The target is small ribosomal subunit protein bS6 from a Deltaproteobacteria bacterium.

Target sequence: MQQYETLFVLHPEVPEAHVREIIERAKKLLEGMGAQVGQVHEWGLRDLAYPIQKLRRGNYVVIEYAATGEAVRELERTLRIADEVLRYISVRAAEVTRKVRPSRRKPVRPAAVADAPATVE

Starting antibody Fv, numbered sequentially along each chain: VH: EVKLVESGGGLVQPGGSLRLACATSGFNFENHRMSWVRQPPGKALEWLGFIRAEYKGGTTEYSASVKGRFTISRDNSQSSLYLQMNTLRAEDSATYYCARAGKWFYFYLAYWGQGTLVTVSA VL: DIVMTQSPSSLAVSAGEKVTMNCKSSQSLYFLGYQSNQLAWYQQKPGQSPKLLIYWASKRASGVPDRFTGSGSGTDFALTISSVQAEDLAVYYCKQDYVLSTFGGGTKLEIK

A model of the two together, with the target as the first chain:
Amino acid sequence: MQQYETLFVLHPEVPEAHVREIIERAKKLLEGMGAQVGQVHEWGLRDLAYPIQKLRRGNYVVIEYAATGEAVRELERTLRIADEVLRYISVRAAEVTRKVRPSRRKPVRPAAVADAPATVE
Amino acid sequence: EVKLVESGGGLVQPGGSLRLACATSGFNFENHRMSWVRQPPGKALEWLGFIRAEYKGGTTEYSASVKGRFTISRDNSQSSLYLQMNTLRAEDSATYYCARAGKWFYFYLAYWGQGTLVTVSA
Amino acid sequence: DIVMTQSPSSLAVSAGEKVTMNCKSSQSLYFLGYQSNQLAWYQQKPGQSPKLLIYWASKRASGVPDRFTGSGSGTDFALTISSVQAEDLAVYYCKQDYVLSTFGGGTKLEIK
């Protein structure tokens, strides 16, 4: 079990109710694989650091969780195939031995996610 | 209302080529994955492939039966989907349908065109 | 590749009867990411394009009458018509969407 943060960016035309469904499906996936889901941050509709095609905005979500690597890979596979997902990235939080923080982990910044496009099959 | 209209079918000789088009209206075409399905006369439906939206990279996937011979493409400015069929064989004779999911994030095909007939014969 | 097998290939029933047709996949269609089976049922009436009836094994598409019920999970699925109507004359196809897509061979329903 290790600490992870996964950021995913949703297409701006995805309705708010459906954003919540996507979040709940992600949480259920992780919990079903034995993960412990922590905070979920809905940053909302924000400008993309790097436009995708003509899209200039996306809906940003960060999920903090403790899980096996297998659970992270399955979550990423699900995000990769989902048409509503523009980008995603997972980062492992537990390896910072200098311990500049246990206080609160900053979510993955949008700019850091911009160059990891999701592709599926 | 969602509308899909296929065109470009006809008679073609074995080894020939044909390009089908699917004109779409009633939805934001550029956001949707689009699929091609065919049906030989009197036989079962056969899924051929899909093309993703451009924001997902515009990439394609194909069934093994047509991979390497058929190419799916799209023109978002014309809200149109295409199927380029090369090296045609008699067994490619079928009605060809374009199709779209009910919502862009689902895989099941809720909307279908009326189909266009392709006949490959010597 | 996932093989989809439908049975029976055809059947004939009287109006008002209950009909069950089966669809079997060569591997499980349960997708963890959506907590659902990636299986849909389509109806194709003579001379018409296919029409979606059921998605995710058991969810009725919009406008589909309550007499159509999808069931099953994993590798074994069924479509049941509780009281067949004359307009249900069609070929019924299942389709998996777990790995790309594959249709079954179809079940032709005739009304005596």

All structures and effects on binding described here are computed predictions, not measurements.

## Trial 1

Light-chain G33T/L100I ranks far lower than the starting design, which remains the parent sequence. Light-chain G33 grazes target R25, L29 and T78, while light-chain L100 has no stable contact. The variant cannot be placed reliably. Threonine may crowd a spot where glycine lets CDR-L1 approach the target helices, but neither substitution is tested alone.

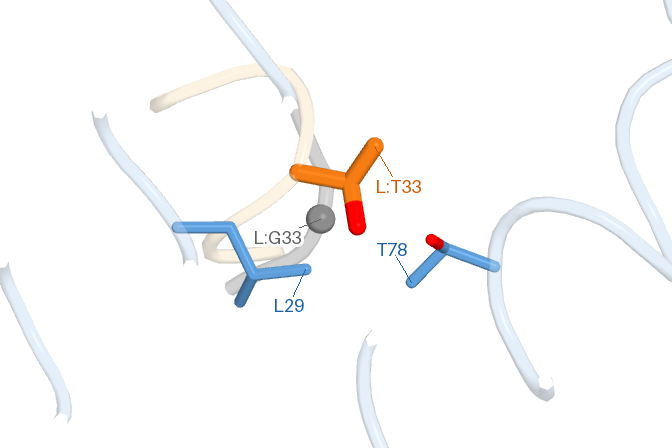
Light-chain G33T beside target L29 and T78, with the old side chain gray, the new one orange and target residues blue. Dashes in these pictures mark polar contacts in a single prediction; the text follows the consensus of the predictions, so the two can differ.

## Trial 2

Light-chain G33H/L100M also ranks far lower and is discarded. Again, no reliable pose emerges. Histidine and threonine differ chemically but both add bulk, suggesting little room at light-chain position 33, although the accompanying substitutions at position 100 could also be responsible.

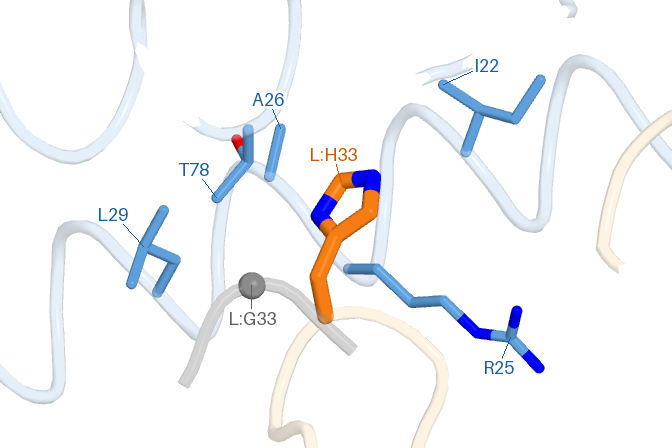
Light-chain G33H with target I22, R25, A26, L29 and T78.

## Trial 3

Heavy-chain F105L with light-chain Y34Q ranks higher and becomes the parent sequence. The leucine gives up phenylalanine's packing against target H18 and E84, and the glutamine only brushes target R25, where tyrosine rested. The pose shifts: heavy-chain N31 loses its hydrogen bond to target E13, while heavy-chain Y106 settles against target A82 and D83 and hydrogen-bonds to E84. The gain may come from this rearrangement.

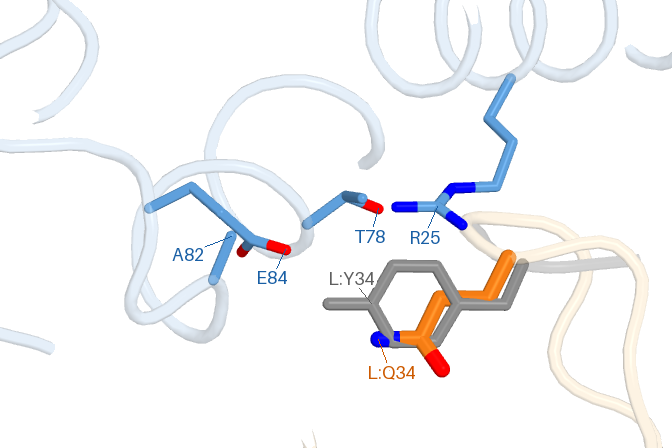
Light-chain Y34Q with target R25, T78, A82 and E84.

## Trial 4

With light-chain L32K/Q34Y, the design ranks higher again, and both substitutions are carried forward. The lysine only skims target L29 and M33, against which leucine packed. In a shifted pose, the restored tyrosine lies against target T78, and heavy-chain F107 meets target T119. These aromatic contacts may outweigh the lost leucine packing, though the two substitutions cannot be separated.

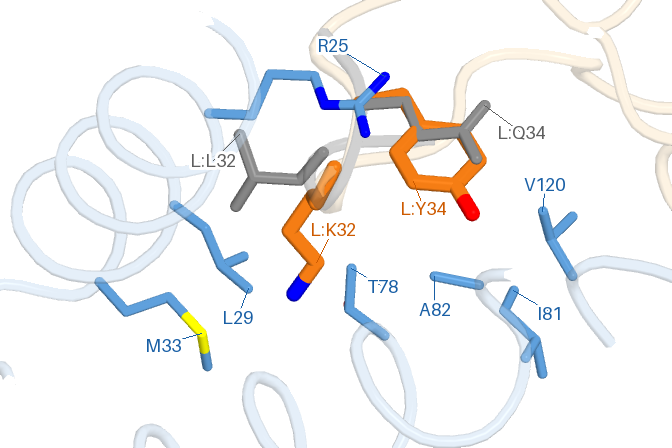
Light-chain L32K/Q34Y near target R25, L29, M33 and T78.

## Trial 5

Light-chain F31V/Y34F ranks lower than the parent sequence and is dropped. Light-chain F31 covers target T78, I81 and V120, whereas valine keeps no lasting contact. The new F34 lies against target R25, T78 and I81, but light-chain V99 loses target E121. Valine is plausibly too short to replace the ring on this largely nonpolar patch.

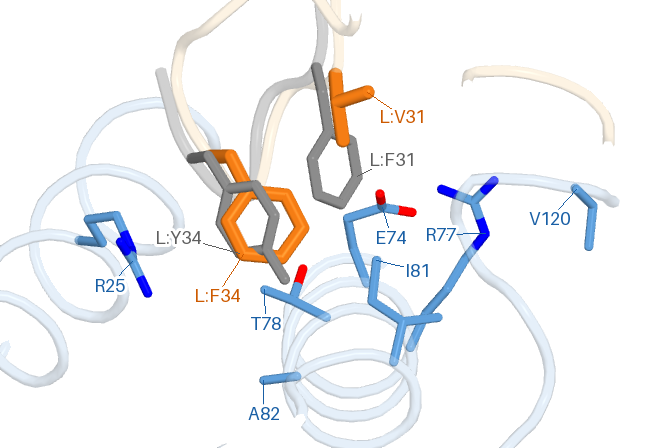
Light-chain F31V/Y34F near target R25, T78, I81 and V120.

## Trial 6

Heavy-chain Y106P with light-chain Y98D ranks about level, so the parent sequence stands. Proline keeps contact with target D83 but loses A82 and E84, hydrogen bond included. Aspartate trades packing against target V120 for a glancing contact with R77. As the pose shifts, heavy-chain F107 moves from target T119 to I81, and heavy-chain R33 loses its salt bridge to target D83. The contacts do not explain why these losses cost so little.

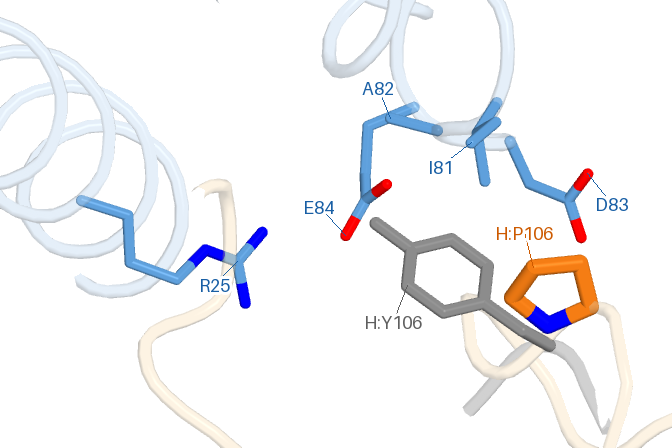
Heavy-chain Y106P near target A82, D83 and E84.

## Trial 7

Combining heavy-chain Y55E with light-chain Y34M gives a far lower rank, and neither is kept. In the parent sequence, heavy-chain Y55 nestles among target H11, L55, D83 and L86 and hydrogen-bonds to the D83 backbone, while light-chain Y34 contacts target T78. The variant has no dependable pose. Glutamate would remove the ring and bring negative charge near target D83, a likely penalty.

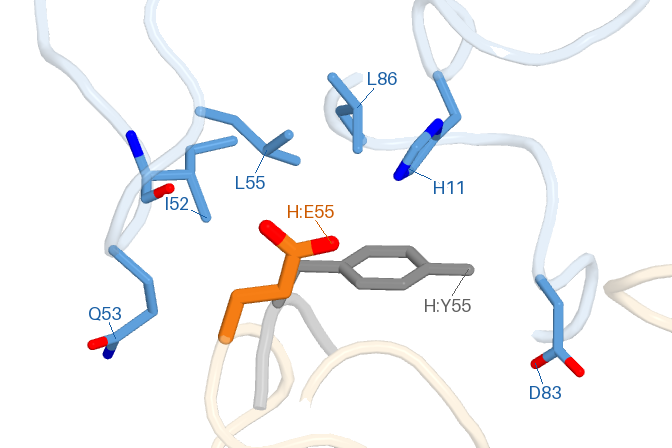
Heavy-chain Y55E, laid onto the parent sequence's pose, near target H11, L55, D83 and L86.

## Trial 8

Heavy-chain Y55T with light-chain V99S ranks far lower and is set aside. Of the tyrosine's contacts, threonine retains only target L86. Serine loses valine's packing against target E121 and just reaches T119. Heavy-chain N28 and N31 gain hydrogen bonds, but heavy-chain E30 and K103 lose salt bridges. Together with trial 7, this suggests that heavy-chain position 55 needs a large ring to span its site.

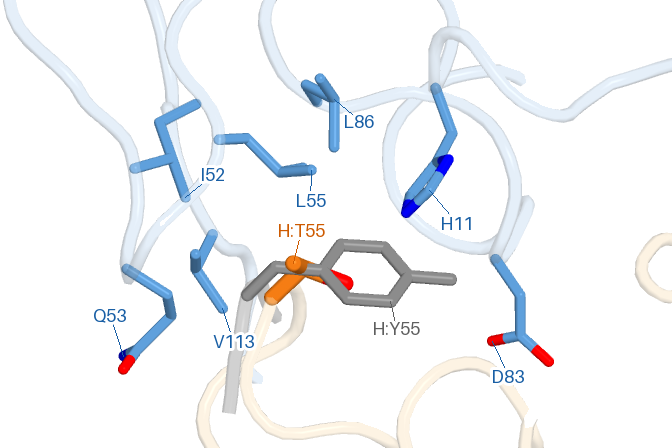
Heavy-chain Y55T near target H11, L55, D83 and L86.

## Trial 9

The rank is essentially unchanged by light-chain D97G/Y98D, which is not adopted. Glycine loses a marginal contact with target T119, and the new aspartate grazes target I81 where tyrosine had packed against V120. The pose shifts, with heavy-chain F107 again exchanging target T119 for I81. As in trial 6, light-chain Y98 appears dispensable, perhaps because this hydrophobic contact compensates.

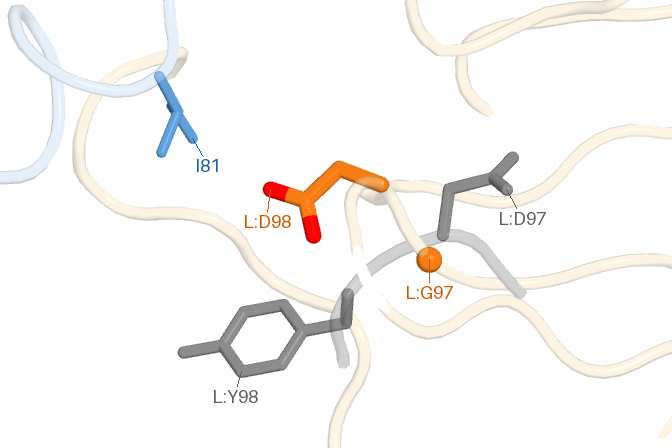
Light-chain D97G/Y98D near target I81, with the earlier binder laid onto the new pose.

## Trial 10

Heavy-chain K56P/Y106G ranks far lower, leaving the parent sequence in place. Heavy-chain K56 hydrogen-bonds to the backbone of target R80, A82 and V85, and heavy-chain Y106 engages target A82, D83 and E84. The variant's placement is uncertain. Proline cannot donate the lysine's hydrogen bonds and may distort CDR-H2. Since Y106P is tolerated in trial 6, K56P is the likelier cause, although glycine could also loosen CDR-H3.

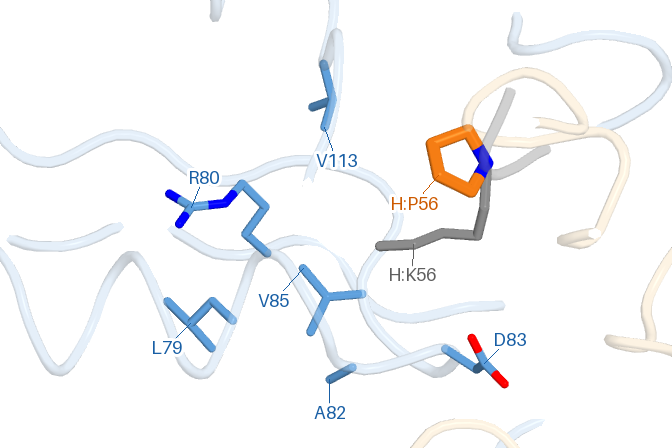
Heavy-chain K56P, laid onto the parent sequence's pose, near target R80, A82 and V85.

## Trial 11

Heavy-chain R33F with light-chain Y34T ranks far lower and is rejected. No trustworthy pose results. Phenylalanine cannot reproduce the arginine's salt bridge to target D83, and threonine offers target T78 less surface than tyrosine does. Either loss may contribute.

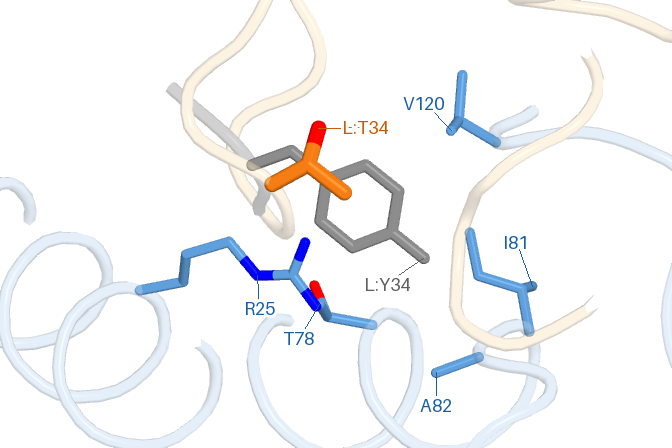
Light-chain Y34T, laid onto the parent sequence's pose, near target R25, T78 and I81.

## Trial 12

Heavy-chain F50Y with light-chain S101H roughly ties with the parent sequence, which is retained. Tyrosine replaces packing against target A118 with a hydrogen bond to E121. Histidine loses serine's faint contact with target T119, from which heavy-chain F107 also withdraws. These exchanges along the target's C-terminal stretch seem to matter little.

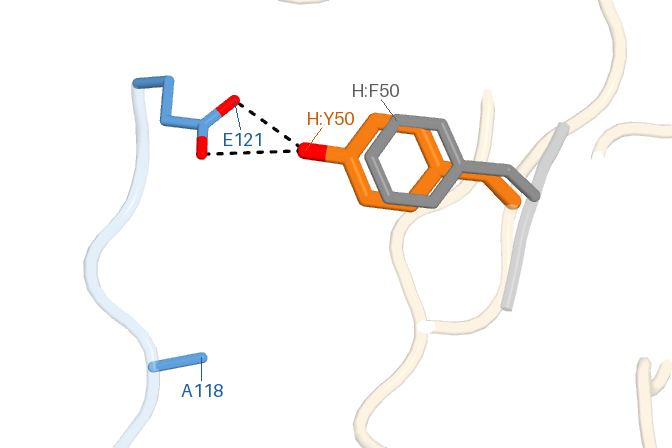
Heavy-chain F50Y with target A118 and E121.

## Trial 13

Heavy-chain L105G with light-chain V99F ranks higher and becomes the new parent sequence. Glycine lightly contacts target D83 and E84, where leucine had no persistent partner, and phenylalanine gives up valine's contact with target E121. Heavy-chain N28 and N31 gain hydrogen bonds to target E13 and H11, respectively. Against this, heavy-chain E30 and K103 lose salt bridges to target K54 and E13, heavy-chain E30 approaches the like-charged target E13, and heavy-chain W104 stops packing against target H18.

Glycine may let CDR-H3 settle more comfortably. However, much the same rearrangement occurs in trial 8, so the contacts alone do not explain the gain.

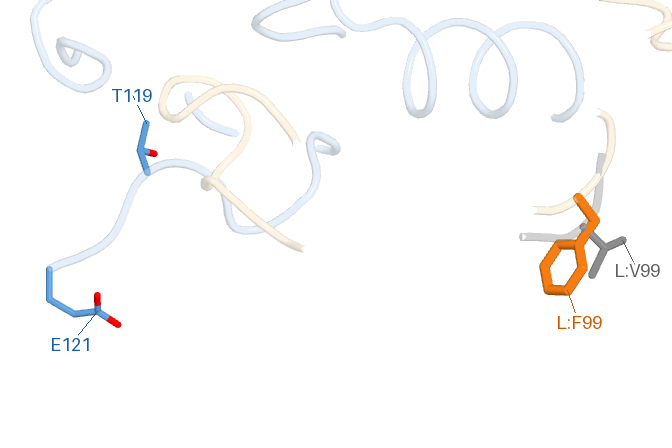
Light-chain V99F with target T119 and E121.

## Trial 14

Heavy-chain R33A with light-chain F31I ranks far lower and is not kept. Neither new side chain holds a contact, so the salt bridge to target D83 and the packing against target T78 and I81 disappear. Heavy-chain K56 also loses its hydrogen bonds to the backbone of target A82 and V85, while heavy-chain Y106 replaces K103 against target H18. Weakening the contacts of both chains at once probably accounts for the fall.

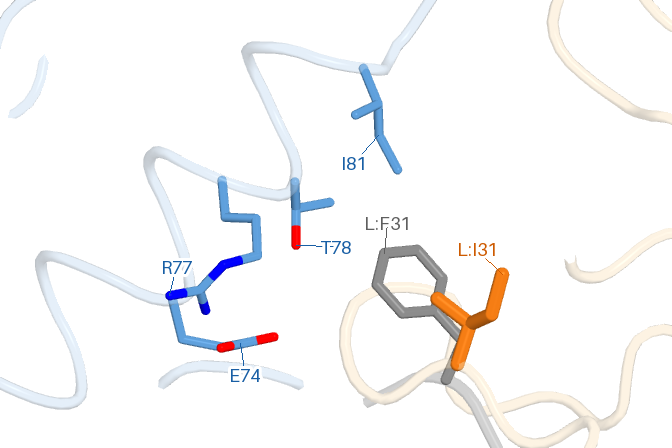
Light-chain F31I with target E74, R77, T78 and I81.

## Trial 15

Pairing heavy-chain R33F with light-chain F31Y ranks far lower, and the parent sequence stays. The variant has no reliable pose. Tyrosine preserves the ring that meets target T78 and I81, so suspicion falls on removing the arginine opposite target D83, although the added hydroxyl is not tested separately.

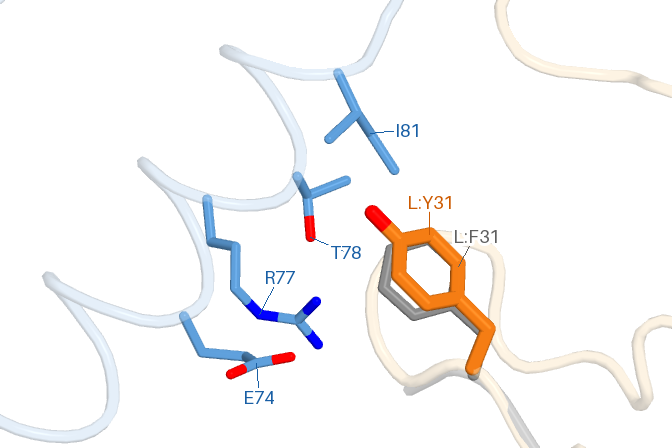
Light-chain F31Y, laid onto the parent sequence's pose, with target E74, R77, T78 and I81.

## Final design and target preferences

The best design comes from trial 13 and ranks far higher than the start, with a confidently predicted interface. Its net substitutions are heavy-chain F105G and light-chain L32K/V99F.

Final sequence: VH: EVKLVESGGGLVQPGGSLRLACATSGFNFENHRMSWVRQPPGKALEWLGFIRAEYKGGTTEYSASVKGRFTISRDNSQSSLYLQMNTLRAEDSATYYCARAGKWGYFYLAYWGQGTLVTVSA VL: DIVMTQSPSSLAVSAGEKVTMNCKSSQSLYFKGYQSNQLAWYQQKPGQSPKLLIYWASKRASGVPDRFTGSGSGTDFALTISSVQAEDLAVYYCKQDYFLSTFGGGTKLEIK

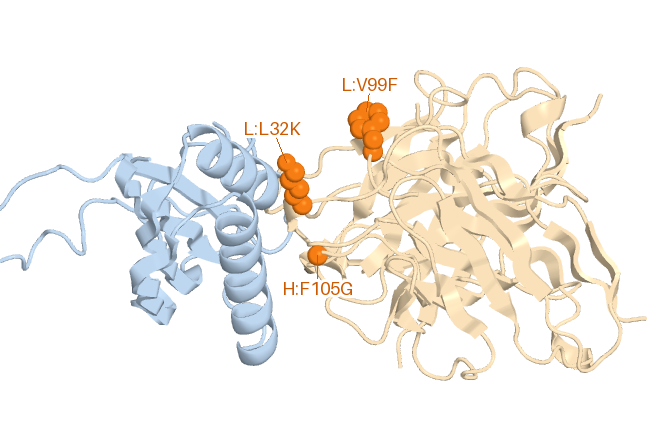
The final complex, with the target pale blue, the binder pale orange and side chains that differ from the start as orange spheres.

The predictions favor a binder that surrounds the target loop containing D83. Heavy-chain R33 supplies a positive charge, Y55 a broad ring with a hydrogen bond, and K56 a donor to the target backbone. Nearby, heavy-chain W104 lies across target H11, E13, V14 and E84, heavy-chain N28 and N31 hydrogen-bond to target E13, and heavy-chain K103 and Y106 engage target E21. On the helical surface around target R25, T78 and I81, the favored arrangement is aromatic light-chain F31 and Y34 with glycine at position 33.

Glycine is favored at heavy-chain position 105 alongside light-chain K32 and F99, though none is tested alone, and contacts with the target's C-terminal stretch appear exchangeable. The predictions disfavor replacing heavy-chain R33, Y55 or K56, shrinking light-chain F31, or enlarging light-chain G33, with each of these inferences resting on paired substitutions.